# Designing a nanobody against a cyanobacterial thioredoxin

The target is a thioredoxin family protein from cyanobacteria (Cyanophyceae).

Target sequence: MVLSVSERTFTKEVLESQVPVLVNFEAPWCGLCHIIKPLLLQFKSQCGEEIKLVEVNADDNFKLSTTYRLKTLPTLLLIQNGIVRKRLEGFRGREDFFAALSEIKDSYTNLPRTYNSTERRLKATTL

The binder is a 121-residue nanobody.

Starting sequence: DVQLQESGGGSVQAGGSLTLSCTASGLVSSIGLMGWYRQAPGKERELIATIFSEGRIRYKDSVQGRFIITRDNTGDNTKSTVTLQMNRLKPEDTAVYYCNTESWDTIKQTWGQGTRVTVSS

Co-folded model of the target and the binder:
């Protein structure tokens, strides 16, 4: 299941996330959105806890659509530390789609998560 | 690949009508849907009408009842043509209109070059 995020929850679930967030902007009327959703779930499974996957209904969350200047759906944003690191839109084929996801996995699932293990333990002990 | 050719458009007074046409050629058997987007000056591009390969149609609320999308696949599986009949046009309909196709098996979108529609008061 993909966590549905709205304008009210976006800051907590995306901007304040401790791991990179892949944000899937979609809509019920969007055919390619339906096609890629199971592929995104499979990608999330491959990334485990190192990447968070959420979806945003672009029709119900107009301020987010405007803020991120959406031109088409689906639009995927990889957001880390509140900053858009990757933007995927206007899909040009299966090969390009899977190459983009592979690049995200290679770039962001090997980022200093092992490097941050000590900081997580320190945060837990300083309650 | 899919190639798109758009036609129609132009200037019209409020209350008038225009018809846009978009013909897809090439690998048309891969197309899951065809549709129309528009982009008004200073605004985001928005989807306004869609027709699915199985015939289902969806409209954005702002054009429902005024715009009619139809598809003509008459006898030729090498081409797919959709038309957008735009009736009772308003100045707010002024935009560049883009034909769009989605090829679901290949996860690909193809866009037309855009057709300008101007509705004067």
């Amino acid at each position: 299941m993909v966590l549905s995020v709205s304008e009210r929850t976006f800051t907590k679930e995306v901007l304040e996330s401790q791991v990179p967030v892949l944000v899937n902007f979609e809509a019920p009327w969007c055919g390619l959105c339906h096609i890629i959703k199971p592929l995104l779930l499979q990608f999330k499974s491959q990334c485990g806890e190192e990447i968070k996957l959420v979806e945003v209904n672009a029709d119900d969350n107009f301020k987010l659509s405007t803020t991120y200047r959406l031109k088409t759906l689906p639009t995927l944003l990889l957001i880390q530390n509140g900053i858009v690191r990757k933007r995927l839109e206007g899909f040009r084929g299966r090969e390009d789609f899977f190459a983009a996801l592979s690049e995200i996995k290679d770039s962001y699932t090997n980022l200093p998560r092992t490097y941050n293990s000590t900081e997580r333990r320190l945060k837990a002990t300083t309650l | 690949d899919v190639q798109l050719q758009e036609s129609g458009g132009g200037s019209v007074q409020a209350g008038g009508s225009l018809t846009l046409s978009c013909t897809a050629s090439g690998l048309v058997s891969s197309i899951g849907l065809m549709g129309w987007y528009r982009q008004a000056p200073g605004k985001e591009r928005e989807l306004i009408a869609t027709i699915f390969s199985e015939g289902r149609i969806r409209y954005k609320d702002s054009v429902q009842g005024r715009f009619i999308i139809t598809r003509d696949n008459t006898g030729d599986n090498t081409k797919s043509t959709v038309t957008l009949q735009m009736n009772r046009l308003k100045p707010e309909d002024t935009a560049v209109y883009y034909c769009n196709t989605e090829s679901w098996d290949t996860i690909k979108q193809t866009w037309g070059q855009g057709t300008r529609v101007t509705v004067s008061s």

Numbering runs sequentially along each chain, without an antibody scheme. The target site combines helical residues (G31, L32, I35, I36, L39, R94 and F97) with loops carrying W29, R69 to P74, E89 and F91 to G93.

All structures and binding effects here are model predictions, not experimental findings. Each candidate adds one mutation to the current lead, initially the starting design.

## 1. K to F at position 108

Swapped into the current lead, this CDR3 mutation severely impairs predicted binding. The binder's K108 rests against the target's R92, whereas the phenylalanine variant has no reliable placement. A rigid, hydrophobic ring may suit this polar neighborhood less well than a flexible lysine.

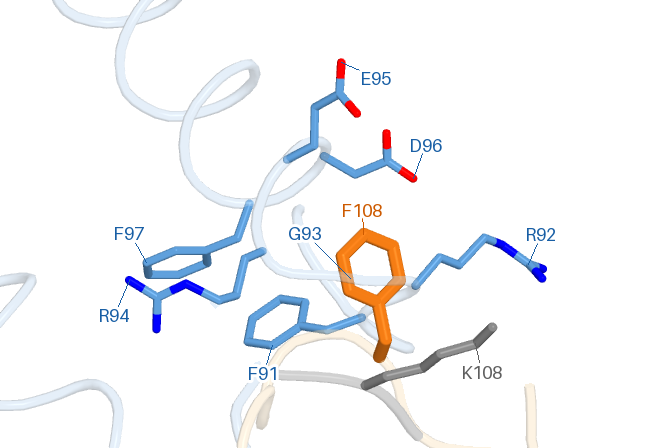
K to F at position 108, overlaid on the earlier pose near target F91 to F97, with the old side chain gray, the new one orange and the target blue. Here and below, any dashes link polar atoms that lie close in one sampled model; the description keeps to bonds found in a majority of the models.

## 2. I to Q at position 107

When glutamine is introduced here, predicted binding declines sharply. The binder's I107, in CDR3, nestles against target F91, R94 and F97 while its backbone hydrogen-bonds to that of G93. The variant cannot be docked with confidence, plausibly because a polar amide is a poor partner for the aromatic rings.

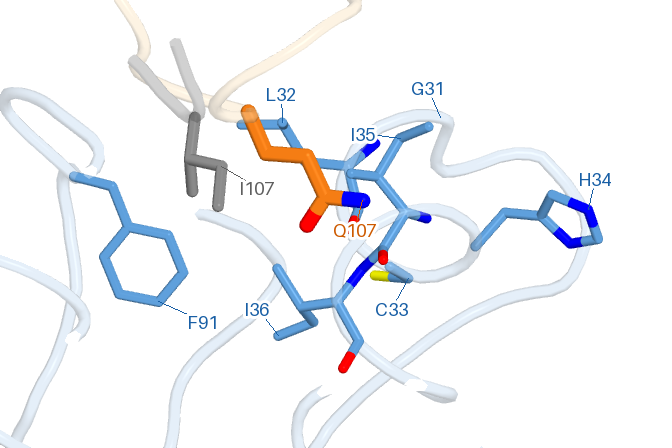
I to Q at position 107, overlaid on the earlier pose near target G31 to I36 and F91.

## 3. S to E at position 103

For this CDR3 mutation, computed binding is much lower. The binder's S103 only grazes target L32, yet glutamate leaves no dependable pose. So slight a contact does not explain the loss, although added bulk or charge might disturb the loop.

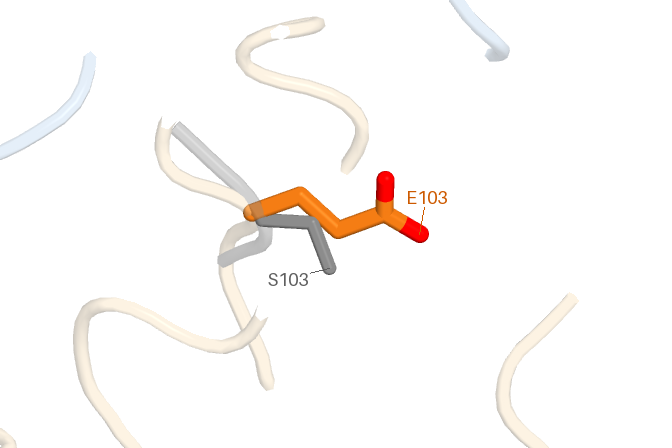
S to E at position 103, overlaid on the earlier pose, with no target residue close enough to draw.

## 4. E to M at position 102

The affinity prediction for methionine is a steep decline from the current lead. The binder's E102, in CDR3, lies against target L32 and hydrogen-bonds to its backbone. The variant's placement is uncertain. Methionine offers similar length but probably cannot replace that polar attachment.

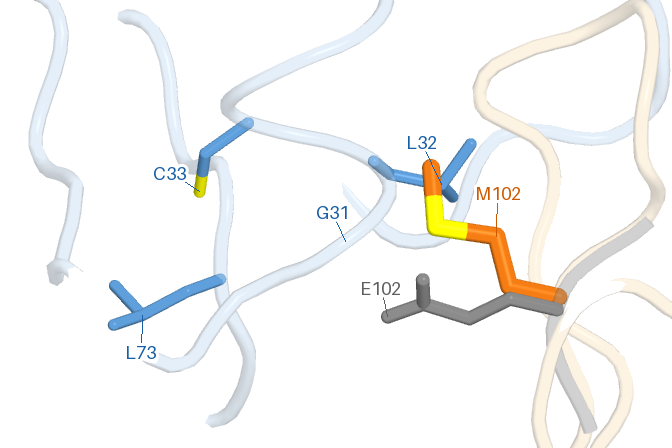
E to M at position 102, overlaid on the earlier pose near target G31, L32, C33 and L73.

## 5. Q to N at position 109

The modelled outcome for this CDR3 mutation is a large loss. The binder's Q109 touches target L32, hydrogen-bonds to the backbone of L73 and pairs backbone to backbone with F91. Asparagine yields no trustworthy pose. It keeps the amide but is one carbon shorter, and may fail to reach L73.

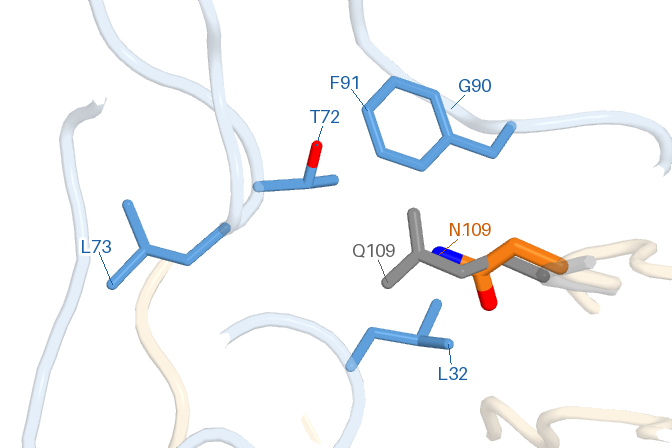
Q to N at position 109, overlaid on the earlier pose near target L32, T72, L73, G90 and F91.

## 6. I to F at position 107

The predicted effect of phenylalanine is strongly unfavorable. The contacts that I107 makes with target F91, R94 and F97 give way to an unresolved binding mode. Since both a polar amide and a larger nonpolar ring fare badly, this spot seems to select for shape as well as hydrophobicity.

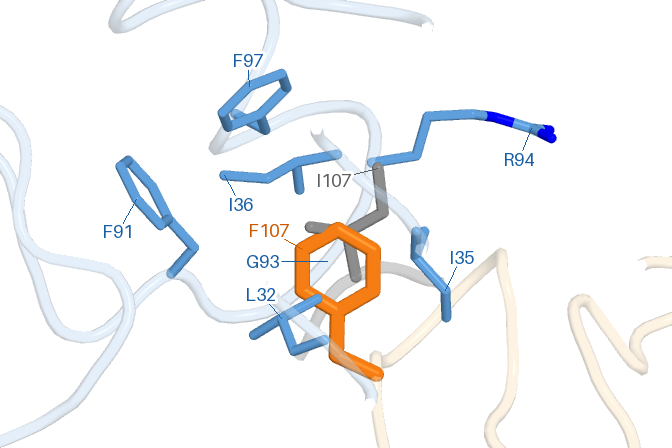
I to F at position 107, with target L32, I35, I36, F91, R94 and F97.

## 7. R to H at position 58

Placed in the current lead, this CDR2 mutation boosts predicted binding. Like arginine, histidine lies against target W29, and its compact ring may fit the indole better. A backbone hydrogen bond also appears between the binder's D105 and target R94, so the benefit may be partly indirect. This candidate becomes the current lead, and H58 is carried forward.

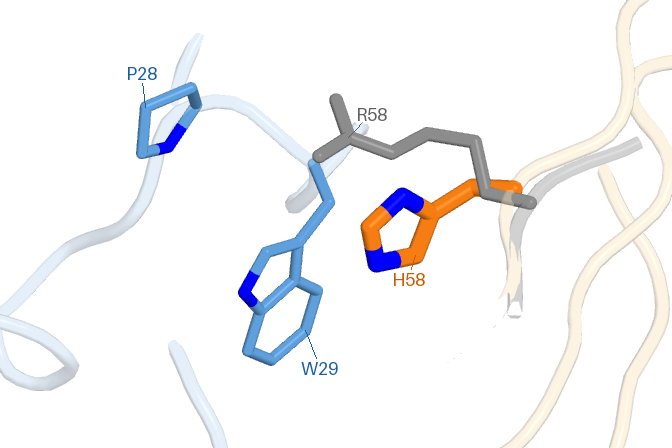
R to H at position 58, with target P28 and W29.

## 8. E to N at position 102

With asparagine here, expected binding falls steeply. No credible pose remains to replace the attachment of E102 to target L32. Asparagine can form hydrogen bonds, but it is shorter and uncharged, and either difference could matter.

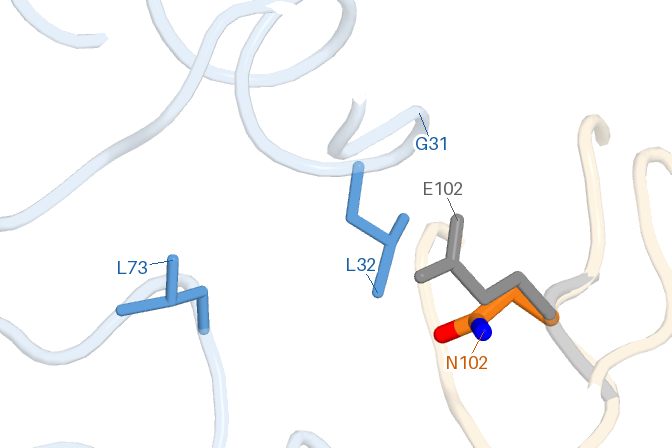
E to N at position 102, overlaid on the earlier pose near target G31, L32 and L73.

## 9. K to H at position 108

For histidine, predicted binding is lower. It keeps lysine's contact with target R92 and adds a hydrogen bond to that residue's backbone, while the binder's Q109 gains one to target T72. These contacts do not explain the decline: more hydrogen bonds need not mean a better design.

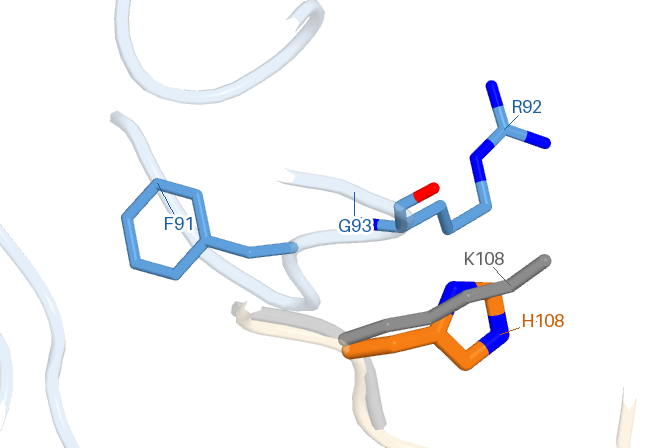
K to H at position 108, with target F91, R92 and G93.

## 10. I to F at position 107

Retested in the lead that now carries H58, phenylalanine again brings a steep decline in predicted affinity. Isoleucine's fit against target F91, R94 and F97 is replaced by no convincing arrangement. The CDR2 change evidently does not offset what may be crowding by the ring.

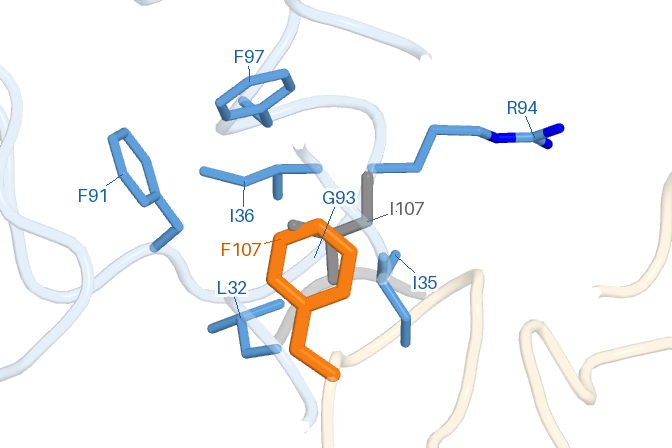
I to F at position 107, among target L32, I35, I36, F91, G93, R94 and F97.

## 11. K to L at position 108

The computed outcome for leucine, relative to the current lead, is a loss. Contact with target R92 persists, and the binder's Q109 again gains a hydrogen bond to T72, so the contacts offer no clear cause. Phenylalanine, histidine and leucine all lack lysine's flexible reach and firm positive charge, which may suit this position or the loop around it.

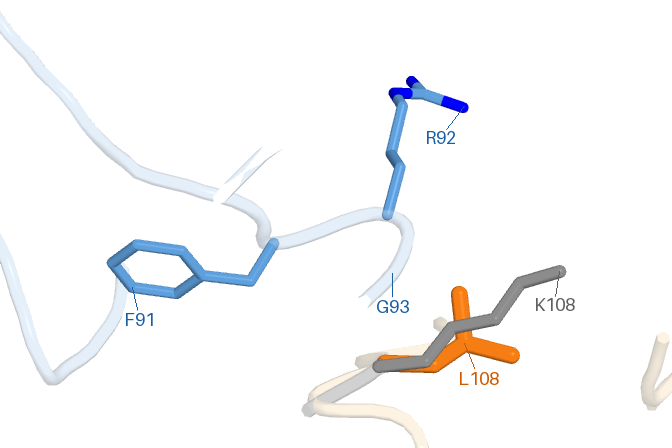
K to L at position 108, with target F91, R92 and G93.

## 12. E to I at position 102

The prediction for isoleucine is strongly unfavorable, and the binder's position becomes uncertain. This branched hydrocarbon could in principle touch target L32 as glutamate does, but its side chain cannot hydrogen-bond to the backbone there.

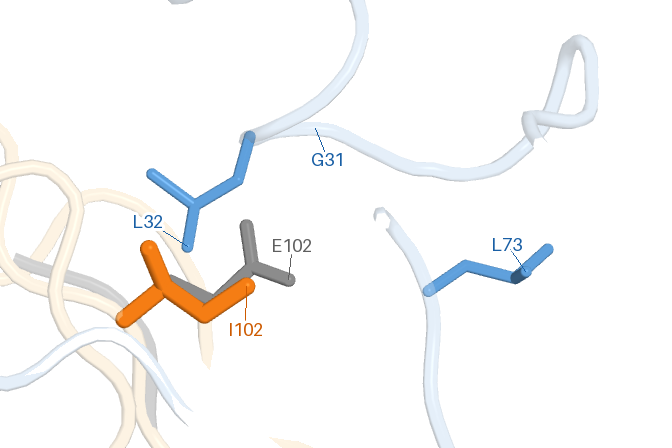
E to I at position 102, overlaid on the earlier pose near target G31, L32 and L73.

## 13. E to W at position 102

Substituting tryptophan greatly impairs modelled binding and leaves no reliable pose. Glutamate can accept a hydrogen bond from the backbone NH of target L32. An indole is a donor instead, and its bulk may add to the mismatch.

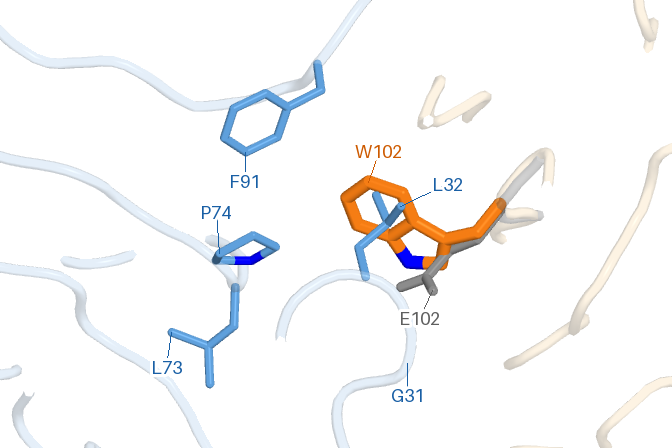
E to W at position 102, overlaid on the earlier pose near target G31, L32, L73, P74 and F91.

## 14. E to Q at position 102

When glutamine is introduced, predicted binding again drops sharply, without a dependable placement. Glutamine nearly matches glutamate's shape and can accept hydrogen bonds, so this comparison points to charge. Target L32 sits near the start of a helix, where exposed backbone NH groups often favor a carboxylate. That inference fits every replacement tried here.

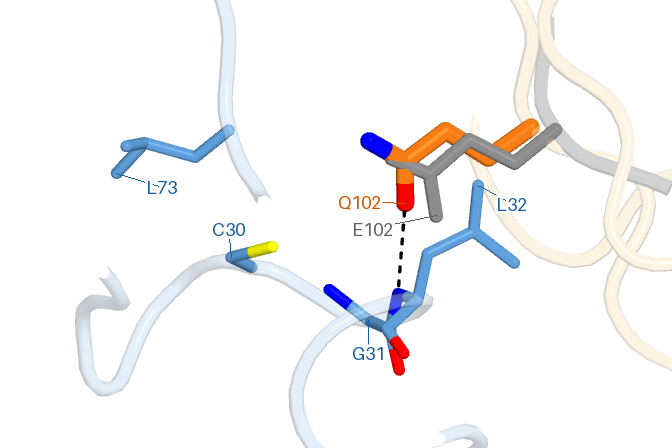
E to Q at position 102, with target C30, G31, L32 and L73.

## 15. T to L at position 106

For this CDR3 mutation, expected binding is about steady. Threonine and leucine make the same backbone-to-backbone hydrogen bond with target R94. A contact made through the main chain probably leaves the side chain some freedom. The current lead keeps T106.

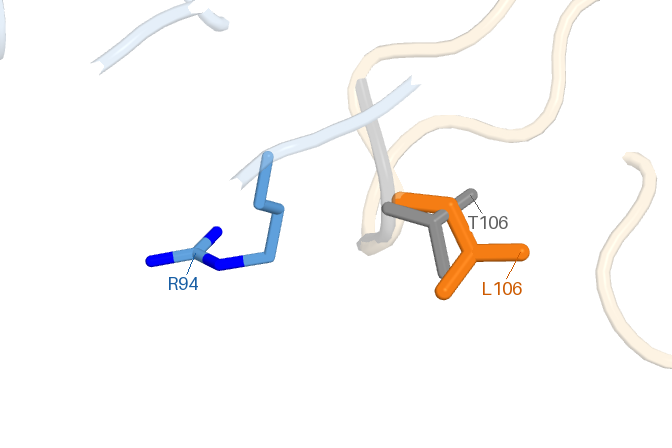
T to L at position 106, with target R94.

## 16. L to T at position 33

The affinity prediction for this CDR1 mutation shows no real departure from the current lead. Both side chains only brush target G31, suggesting a peripheral position. The binder's F52 gains contact with G31, and its Q109 adds a hydrogen bond to the backbone of target F91, without a net benefit. The binder keeps L33.

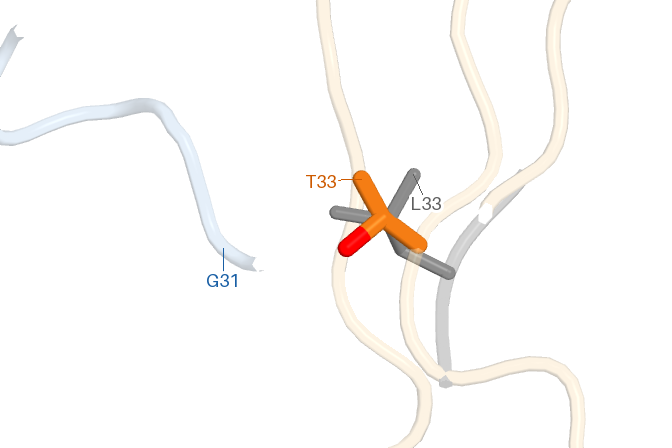
L to T at binder position 33, with target G31.

## 17. Q to R at position 109

The predicted outcome for arginine is a gain. It preserves glutamine's contact with target L32 and the hydrogen bonds to the backbones of L73 and F91. In the framework, the binder's Y37 now meets target T72, and E44 forms a salt bridge with target R69. Together with the asparagine result, this suggests that a long hydrogen-bond donor suits the position, though the gain may come partly from the framework contacts. R109 is carried forward.

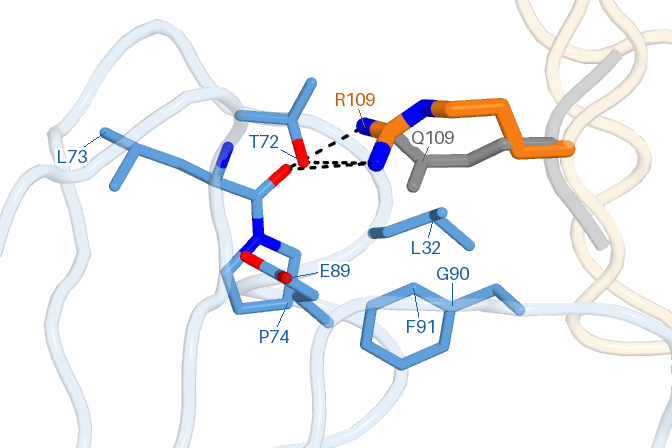
Q to R at position 109, with target L32, T72 to P74 and E89 to F91.

## The final design

The best design combines R to H at position 58 with Q to R at position 109. Its predicted binding is far better than that of the starting design, with moderate confidence in the modelled interface.

Final sequence: DVQLQESGGGSVQAGGSLTLSCTASGLVSSIGLMGWYRQAPGKERELIATIFSEGRIHYKDSVQGRFIITRDNTGDNTKSTVTLQMNRLKPEDTAVYYCNTESWDTIKRTWGQGTRVTVSS

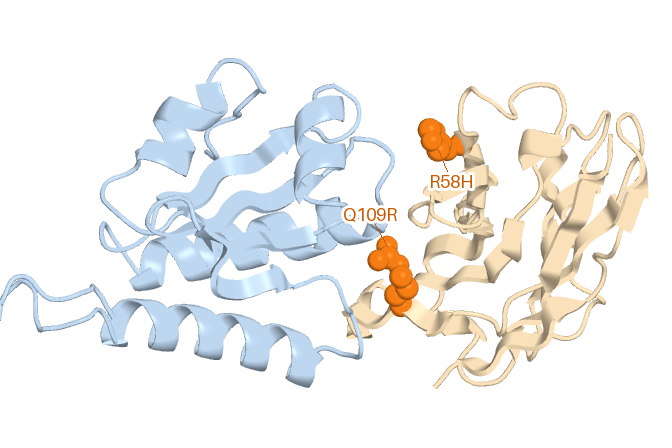
The final complex, with the target pale blue, the binder pale orange and the mutated side chains as orange spheres.

## What this target wants from a binder

The predictions favor an interface carried by CDR3. They call for glutamate at position 102 against the backbone of target L32, a compact hydrophobic isoleucine at 107 against F91 and F97, and a long donor at 109, preferably arginine, reaching the backbone of L73. Lysine is preferred at 108, beside target R92, and histidine at 58, against target W29.

Other modelled contacts remain untested by mutation. The binder's W104 covers target G31, L32 and I35, while in the framework Y37 and W111 meet target T72, L47 meets W29, and E44 pairs with R69.

Binder positions 33 and 106 tolerate the changes tried. The predictions advise against removing the carboxylate at 102, placing glutamate at 103, using a polar or bulky aromatic side chain at 107, exchanging K108 for a ring or leucine, and shortening the side chain at 109.